# Side-chain changes in a minibinder against phage tail tube protein

Target, phage tail tube protein: MEILNIDGTALPAPSAYKVQLSDLDSSGTGRTEDGVLVRERVRGGVAKISVGWAALSTADCAKVLNATAPDSMTVQYFFGGVRTAKMYAGDRTADLKAARDGQAVWEVAVNLIEF

Starting binder: DEFEELFSELQRFLEEAPEEFAPRGVFEFNLDNDGFFGDGRTFFEGDSELRRIYRRRKRRFKRLRSRLMAVLNQ

All structures and binding effects described here were computed, and none was measured.

## 1. F27Y/F37P

F27Y/F37P was predicted to be neutral, so the starting design remained the incumbent. Binder Phe27 had rested against target Met1, Ile3, Tyr17 and Phe78, whereas tyrosine lay against Phe78, Phe79 and Gly80. Pro37 lost the phenylalanine's contacts with target Ala16 and Ser50, while binder Pro18 reached target Ile3. Gains and losses may have cancelled.

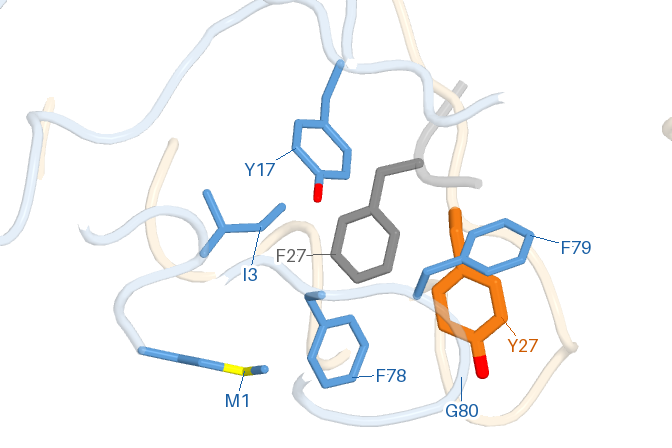
F27Y beside target Met1, Ile3, Tyr17 and Phe78 to Gly80, with the old side chain gray, the new one orange and target residues blue. These views use one predicted model apiece and draw its polar contacts as dashes; the description keeps to bonds found in a majority of the models.

## 2. F36W/F61N

F36W/F61N scored about level with the incumbent and was not kept. Trp36 gave up a loop contact with target Ala16. In the third helix, Phe61 had covered target Ser15 and Ala54, but asparagine only grazed Ser15. New contacts from binder Gln11 and Pro18 may have compensated.

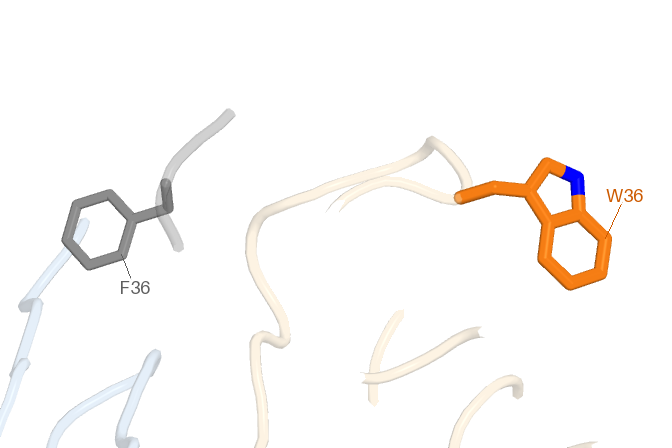
F36W, with the old binder laid onto the new pose and no target residue near enough to draw.

## 3. F3L/F36Y

F3L/F36Y was expected to be a much weaker binder and was discarded. Binder Phe3 had lain against target Gln103 and Val105, and Phe36 against Ala16. The variant could not be placed reliably on the target, so contacts could not explain why two conservative changes cost so much.

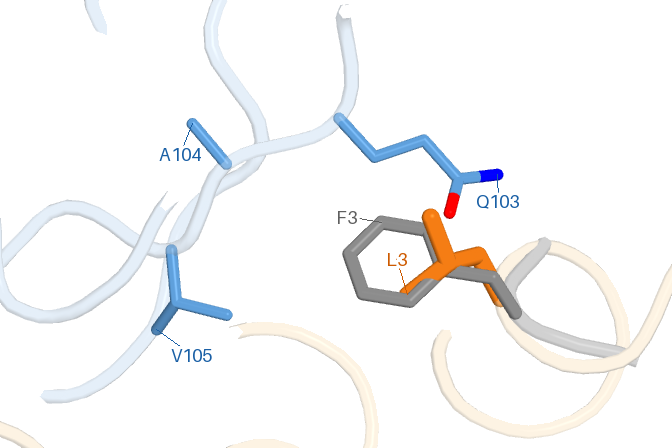
F3L near target Gln103, Ala104 and Val105, with the variant laid onto the earlier pose.

## 4. D1S/E15M/F61L/R65F

D1S/E15M/F61L/R65F was predicted to diminish binding sharply, and the incumbent stood. Binder Asp1, Glu15 and Arg65 had hydrogen-bonded to target Gln103, Met1 and Ala54, respectively, while Phe61 covered Ser15 and Ala54. Phenylalanine could not supply arginine's side-chain bond, but without a dependable model of the complex no single change could be blamed.

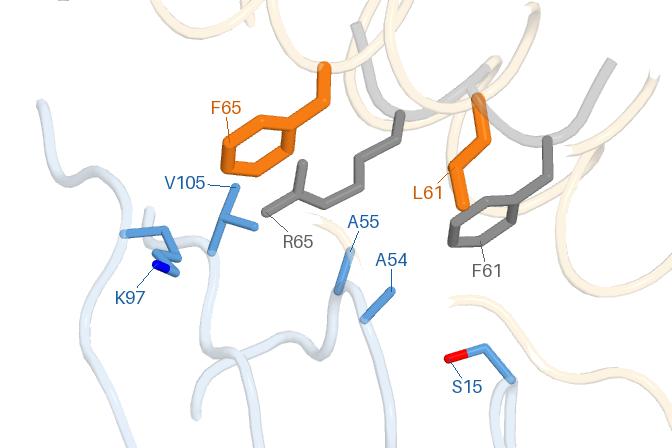
R65F and F61L with target Ser15, Ala54, Ala55, Lys97 and Val105.

## 5. L31Q/F61R

L31Q/F61R was far inferior by the score and was dropped. Binder Leu31 had formed a backbone hydrogen bond with target Ser15, which Phe61 also touched. The new binding mode was uncertain. Since asparagine had been tolerated at 61, arginine's charge or the change at 31 seemed likelier causes than loss of the ring.

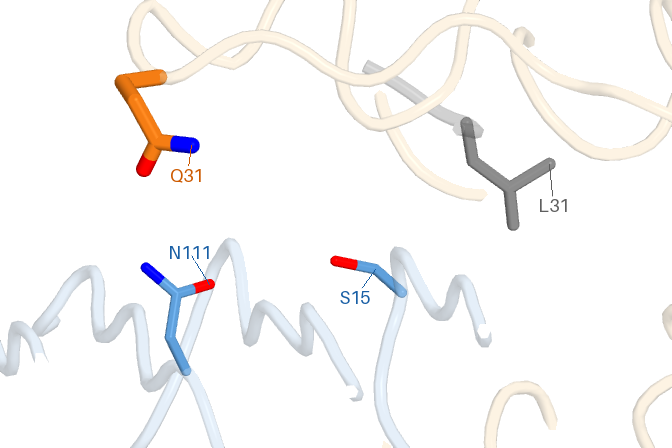
L31Q near target Ser15 and Asn111, with the variant laid onto the earlier pose.

## 6. F3N/G25V

F3N/G25V was predicted to be strongly deleterious and was rejected. No trustworthy pose emerged. Asparagine offered less nonpolar surface than binder Phe3 had presented to target Gln103 and Val105. Gly25 had only brushed target Phe79 and Gly80, but a branched valine might have strained its loop.

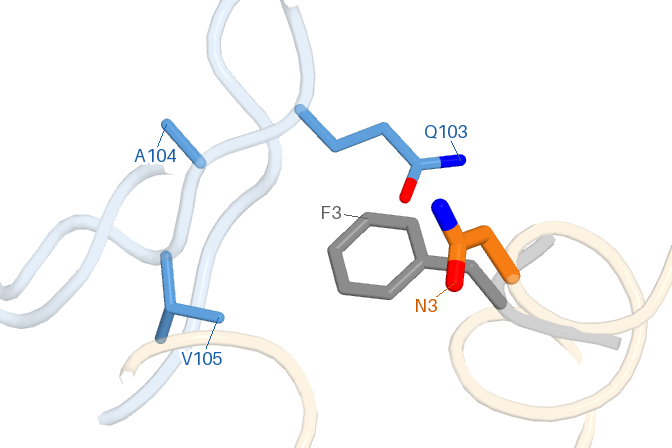
F3N near target Gln103, Ala104 and Val105, with the variant laid onto the earlier pose.

## 7. F61R/L72F

With F61R/L72F, a far weaker binder was expected, and the incumbent stayed. Binder Leu72 had fitted against target Ala98, Gln103, Ala104 and Val105, where a rigid ring might have been too bulky. However, the complex was poorly defined, and arginine again replaced Phe61 beside target Ser15 and Ala54.

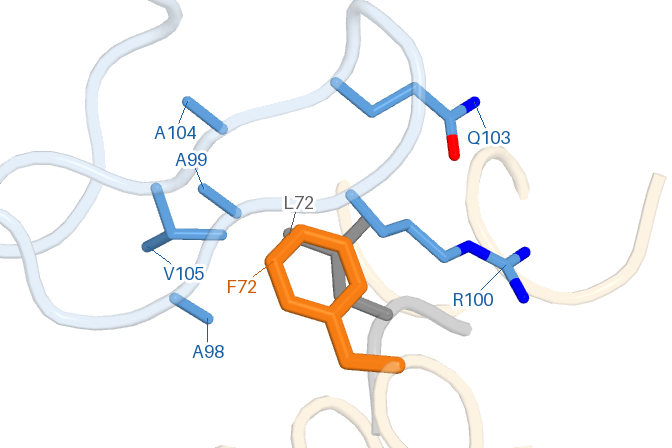
L72F with target Ala98 to Arg100 and Gln103 to Val105.

## 8. L14K/L72Y

L14K/L72Y was predicted to diminish binding greatly and was set aside. Its placement, too, was unreliable. Lysine put a charge where binder Leu14 had met target Ala13 and Ser15, and tyrosine tried another ring at Leu72's site on the target strands. Either could have disrupted a close nonpolar fit.

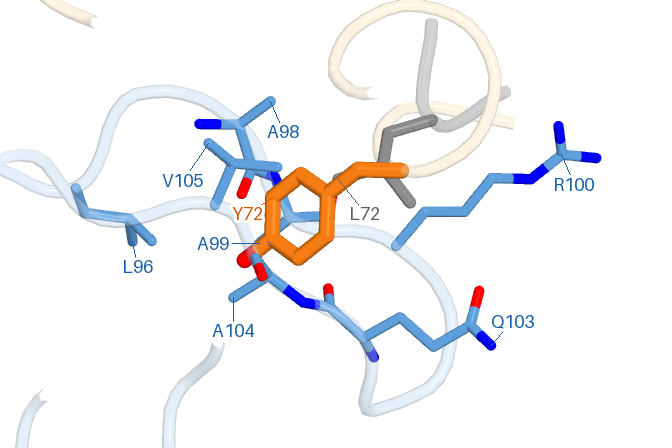
L72Y near target Ala98 and Gln103 to Val105, with the variant laid onto the earlier pose.

## 9. P18Q/F27Y

P18Q/F27Y was predicted to boost binding and became the incumbent. In the first helix, Pro18 had made no persistent contact, whereas glutamine touched target Ile3 and hydrogen-bonded to the Met1 backbone. Tyr27 exchanged the phenylalanine's contacts for target Phe79 and a backbone bond with Val19.

Because F27Y had appeared in a neutral variant, Gln18 was the likelier contributor, although it was not tested alone. Removing proline could also have steadied the helix.

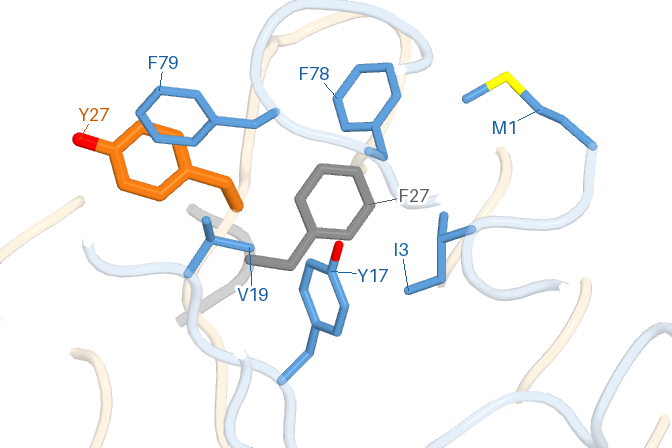
F27Y with target Met1, Ile3, Tyr17, Val19, Phe78 and Phe79.

## 10. L31A/R65M

The predicted effect of L31A/R65M was neutral, and neither change was retained. Methionine settled against target Ala54 and Ala55, which binder Arg65 had only skimmed in the incumbent. Ala31 lost the backbone bond to target Ser15, and binder Tyr27 shifted toward target Pro14 and Ser15. Better helix packing may have offset the loop's lost bonds.

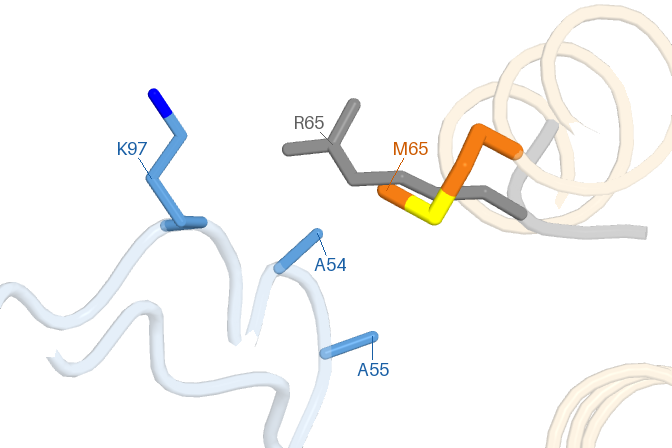
R65M with target Ala54, Ala55 and Lys97.

## 11. F3L/L68V

F3L/L68V was superior by the score and replaced the incumbent. Binder Leu3 kept contact with target Gln103 but not Val105, while Val68 still touched Val105. Binder Gln11 gained contact with target Pro12 and a bond to the Ala13 backbone, and Leu14 reached Pro14. The smaller side chains perhaps let the first helix seat better. F3L had fared badly in variant 3, so its effect apparently depended on the surrounding sequence.

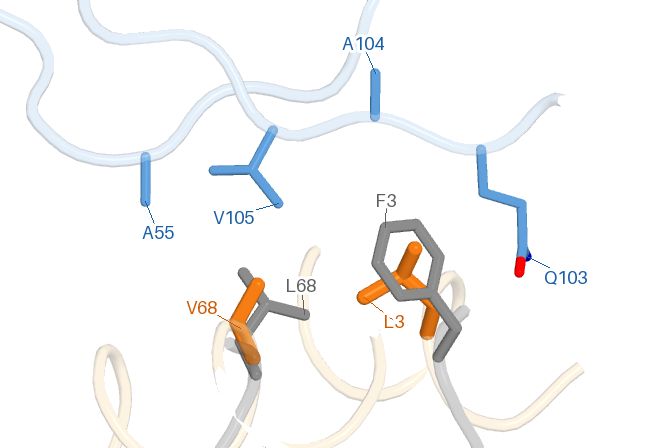
F3L and L68V with target Ala55 and Gln103 to Val105.

## 12. D1E/V26A/L31N/V68T

D1E/V26A/L31N/V68T was predicted to be deleterious and was not adopted. Glu1 lost the aspartate's bond to target Gln103, Asn31 lost the backbone bond to Ser15, and polar Thr68 scarcely reached Val105. Ala26 touched target Lys18, where valine had grazed Phe78, but this and new contacts with target Met1 apparently did not compensate.

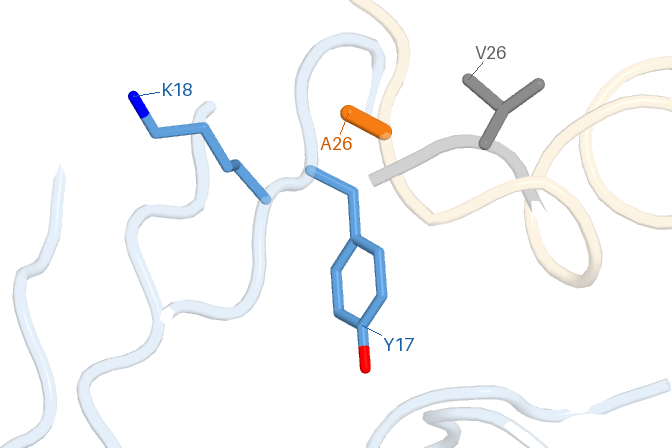
V26A near target Tyr17 and Lys18, with the old binder laid onto the new pose.

## 13. F7M/Q18P

F7M/Q18P was expected to be a much weaker binder, leaving the incumbent in place. Binder Phe7 had spanned target Leu56, Ser57 and Val105, but methionine reached only Leu56. Restoring proline removed Gln18's packing and hydrogen bond, both made with target Ile3 in the incumbent. Two separate anchors thus seemed to weaken at once.

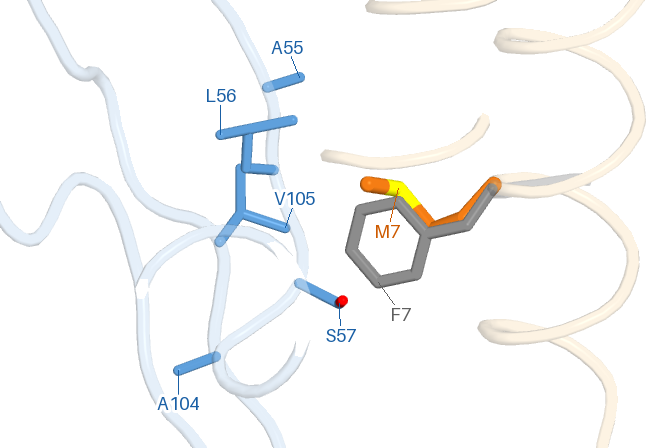
F7M with target Ala55 to Ser57, Ala104 and Val105.

## 14. F7L/L14N

By the score, F7L/L14N was far inferior, and it was discarded. Binder Leu7 touched target Ala55 and Ser57 but missed Leu56 and Val105. Asn14 hydrogen-bonded to the target Ala13 backbone yet lost leucine's contacts with Pro14 and Ser15. One polar bond probably could not repay so much lost packing.

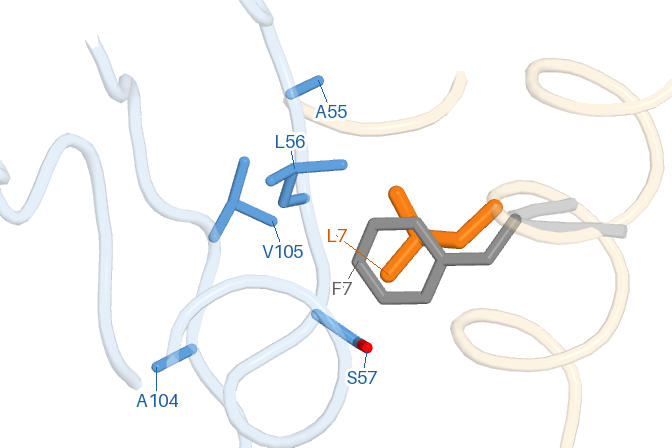
F7L with target Ala55 to Ser57, Ala104 and Val105.

## 15. L10K/L14M/V26Q/F61R

L10K/L14M/V26Q/F61R was predicted to be severely deleterious and was rejected. Binder Leu10 and Val26 had been marginal contacts of target Ala55 and Phe78, whereas Leu14 had covered Ala13 to Ser15, and Phe61 had covered Ser15 and Ala54. As with both earlier Arg61 variants, no credible pose was found, which cast suspicion on that residue without isolating it.

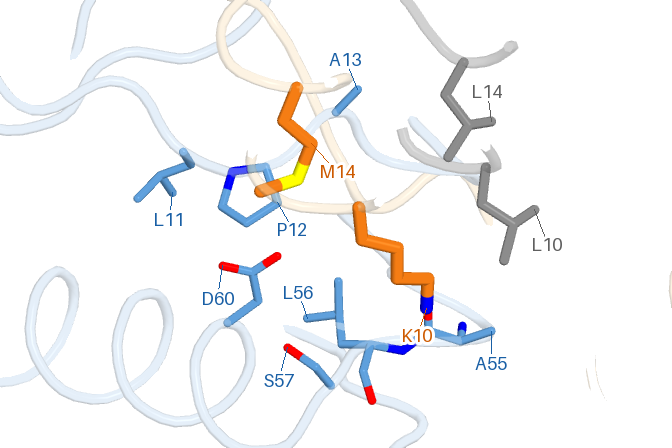
L14M and L10K near target Pro12, Ala13 and Ala55 to Ser57, with the variant laid onto the earlier pose.

## 16. Q11I/L14M/E28D/V71M

Q11I/L14M/E28D/V71M was predicted to diminish binding, so the incumbent held. Isoleucine lost binder Gln11's contacts with target Pro12 and Ala13, including the hydrogen bond, and Met14 retained only Ser15. Asp28 kept glutamate's contact with target Lys18, and Met71 gained a backbone bond to Arg100. The first helix's losses probably outweighed the gains.

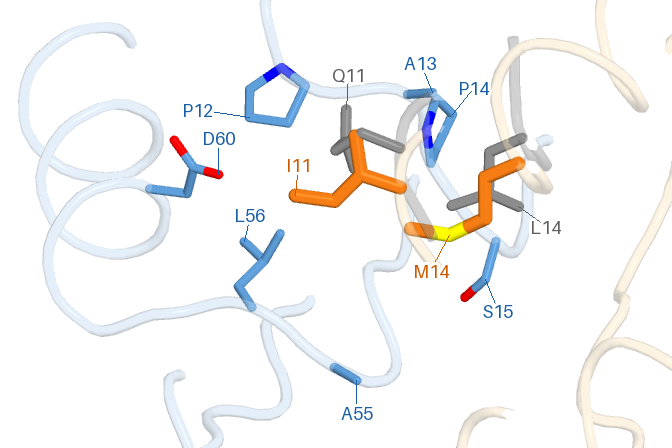
L14M and Q11I with target Pro12 to Ser15, Ala55, Leu56 and Asp60.

## 17. E15Q/A22M/E28D/R65Y

E15Q/A22M/E28D/R65Y was expected to be a stronger binder and took over as incumbent. Binder Ala22 had touched only target Phe78, but methionine extended across Met1, Ile3, Tyr17 and Phe78, the patch Phe27 had originally occupied. Tyr65 rested on target Ala55, which arginine had hardly reached. Gln15 remained peripheral, and Asp28 stayed beside target Lys18.

Binder Tyr27 traded its bond to target Val19 for one to the Gly80 backbone. Filling the hydrophobic patch plausibly explained the gain, though the four changes were not separated.

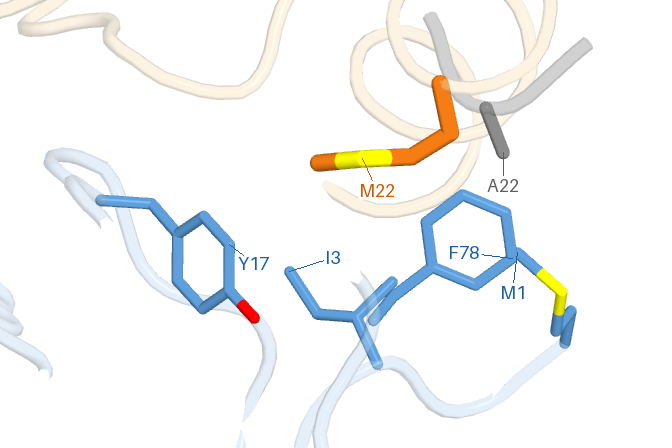
A22M with target Met1, Ile3, Tyr17 and Phe78.

## 18. F7L/E19I/D28G/F29L

F7L/E19I/D28G/F29L was inferior by the score and was not kept. Binder Leu7 again missed target Leu56 and Val105, and Ile19 lost glutamate's bond to the Met1 backbone. In the binder's strand, Gly28 nearly lost touch with target Lys18. Leu29 preserved the backbone bond to target Tyr17 but shed phenylalanine's packing along Ser15 to Tyr17. These losses probably added up.

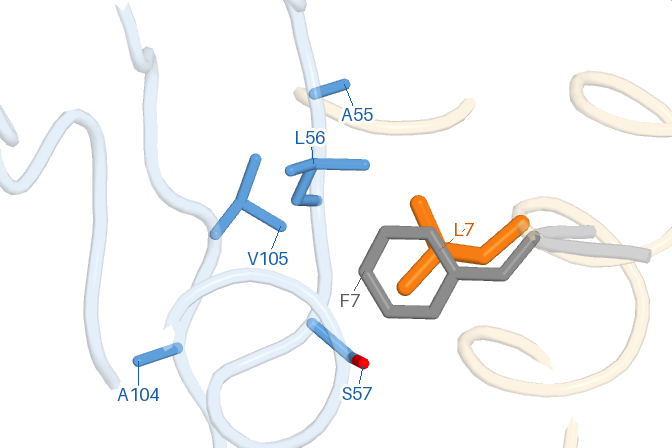
F7L with target Ala55 to Ser57, Ala104 and Val105.

## The final design

Variant 17 was the best overall, with a confidently modelled interface and far stronger predicted binding than the start. It carried F3L, E15Q, P18Q, A22M, F27Y, E28D, R65Y and L68V.

Final binder: DELEELFSELQRFLQEAQEEFMPRGVYDFNLDNDGFFGDGRTFFEGDSELRRIYRRRKRRFKRLYSRVMAVLNQ

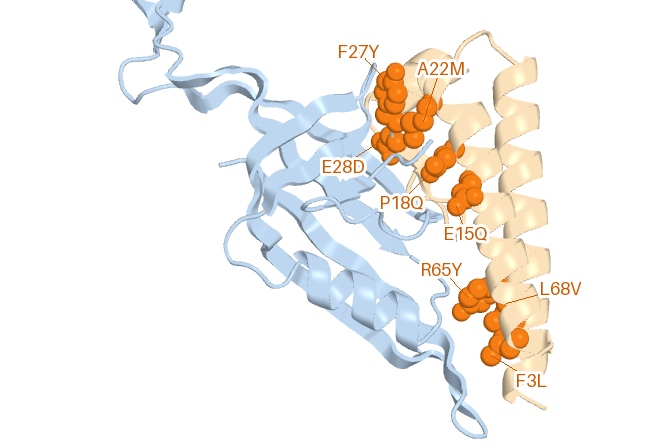
The final complex, with the target pale blue, the binder pale orange and side chains differing from the start as orange spheres.

## What the predictions favored

The predictions favored nonpolar coverage of three target regions. Binder Met22 filled the patch around target Ile3, Tyr17 and Phe78, with Tyr27 alongside. Leu14, Phe29 and Phe61 covered the stretch from target Ala13 to Tyr17. Around target Val105 and the neighboring Leu56 and Ala98, the preferred set was an aromatic ring at binder position 7 and aliphatic side chains at 68, 69 and 72.

Polar groups were favored where they could reach the target backbone, as binder Gln11, Glu19 and Tyr27 did. Glutamine was preferred to proline at 18, and binder residues 29 and 31 paired through their backbones with target Tyr17 and Ser15.

The changes to avoid were replacement of binder Phe7 or Leu14, arginine at 61 and aromatic rings at 72. Every variant carrying one of these had weaker predicted binding, although each also carried other changes.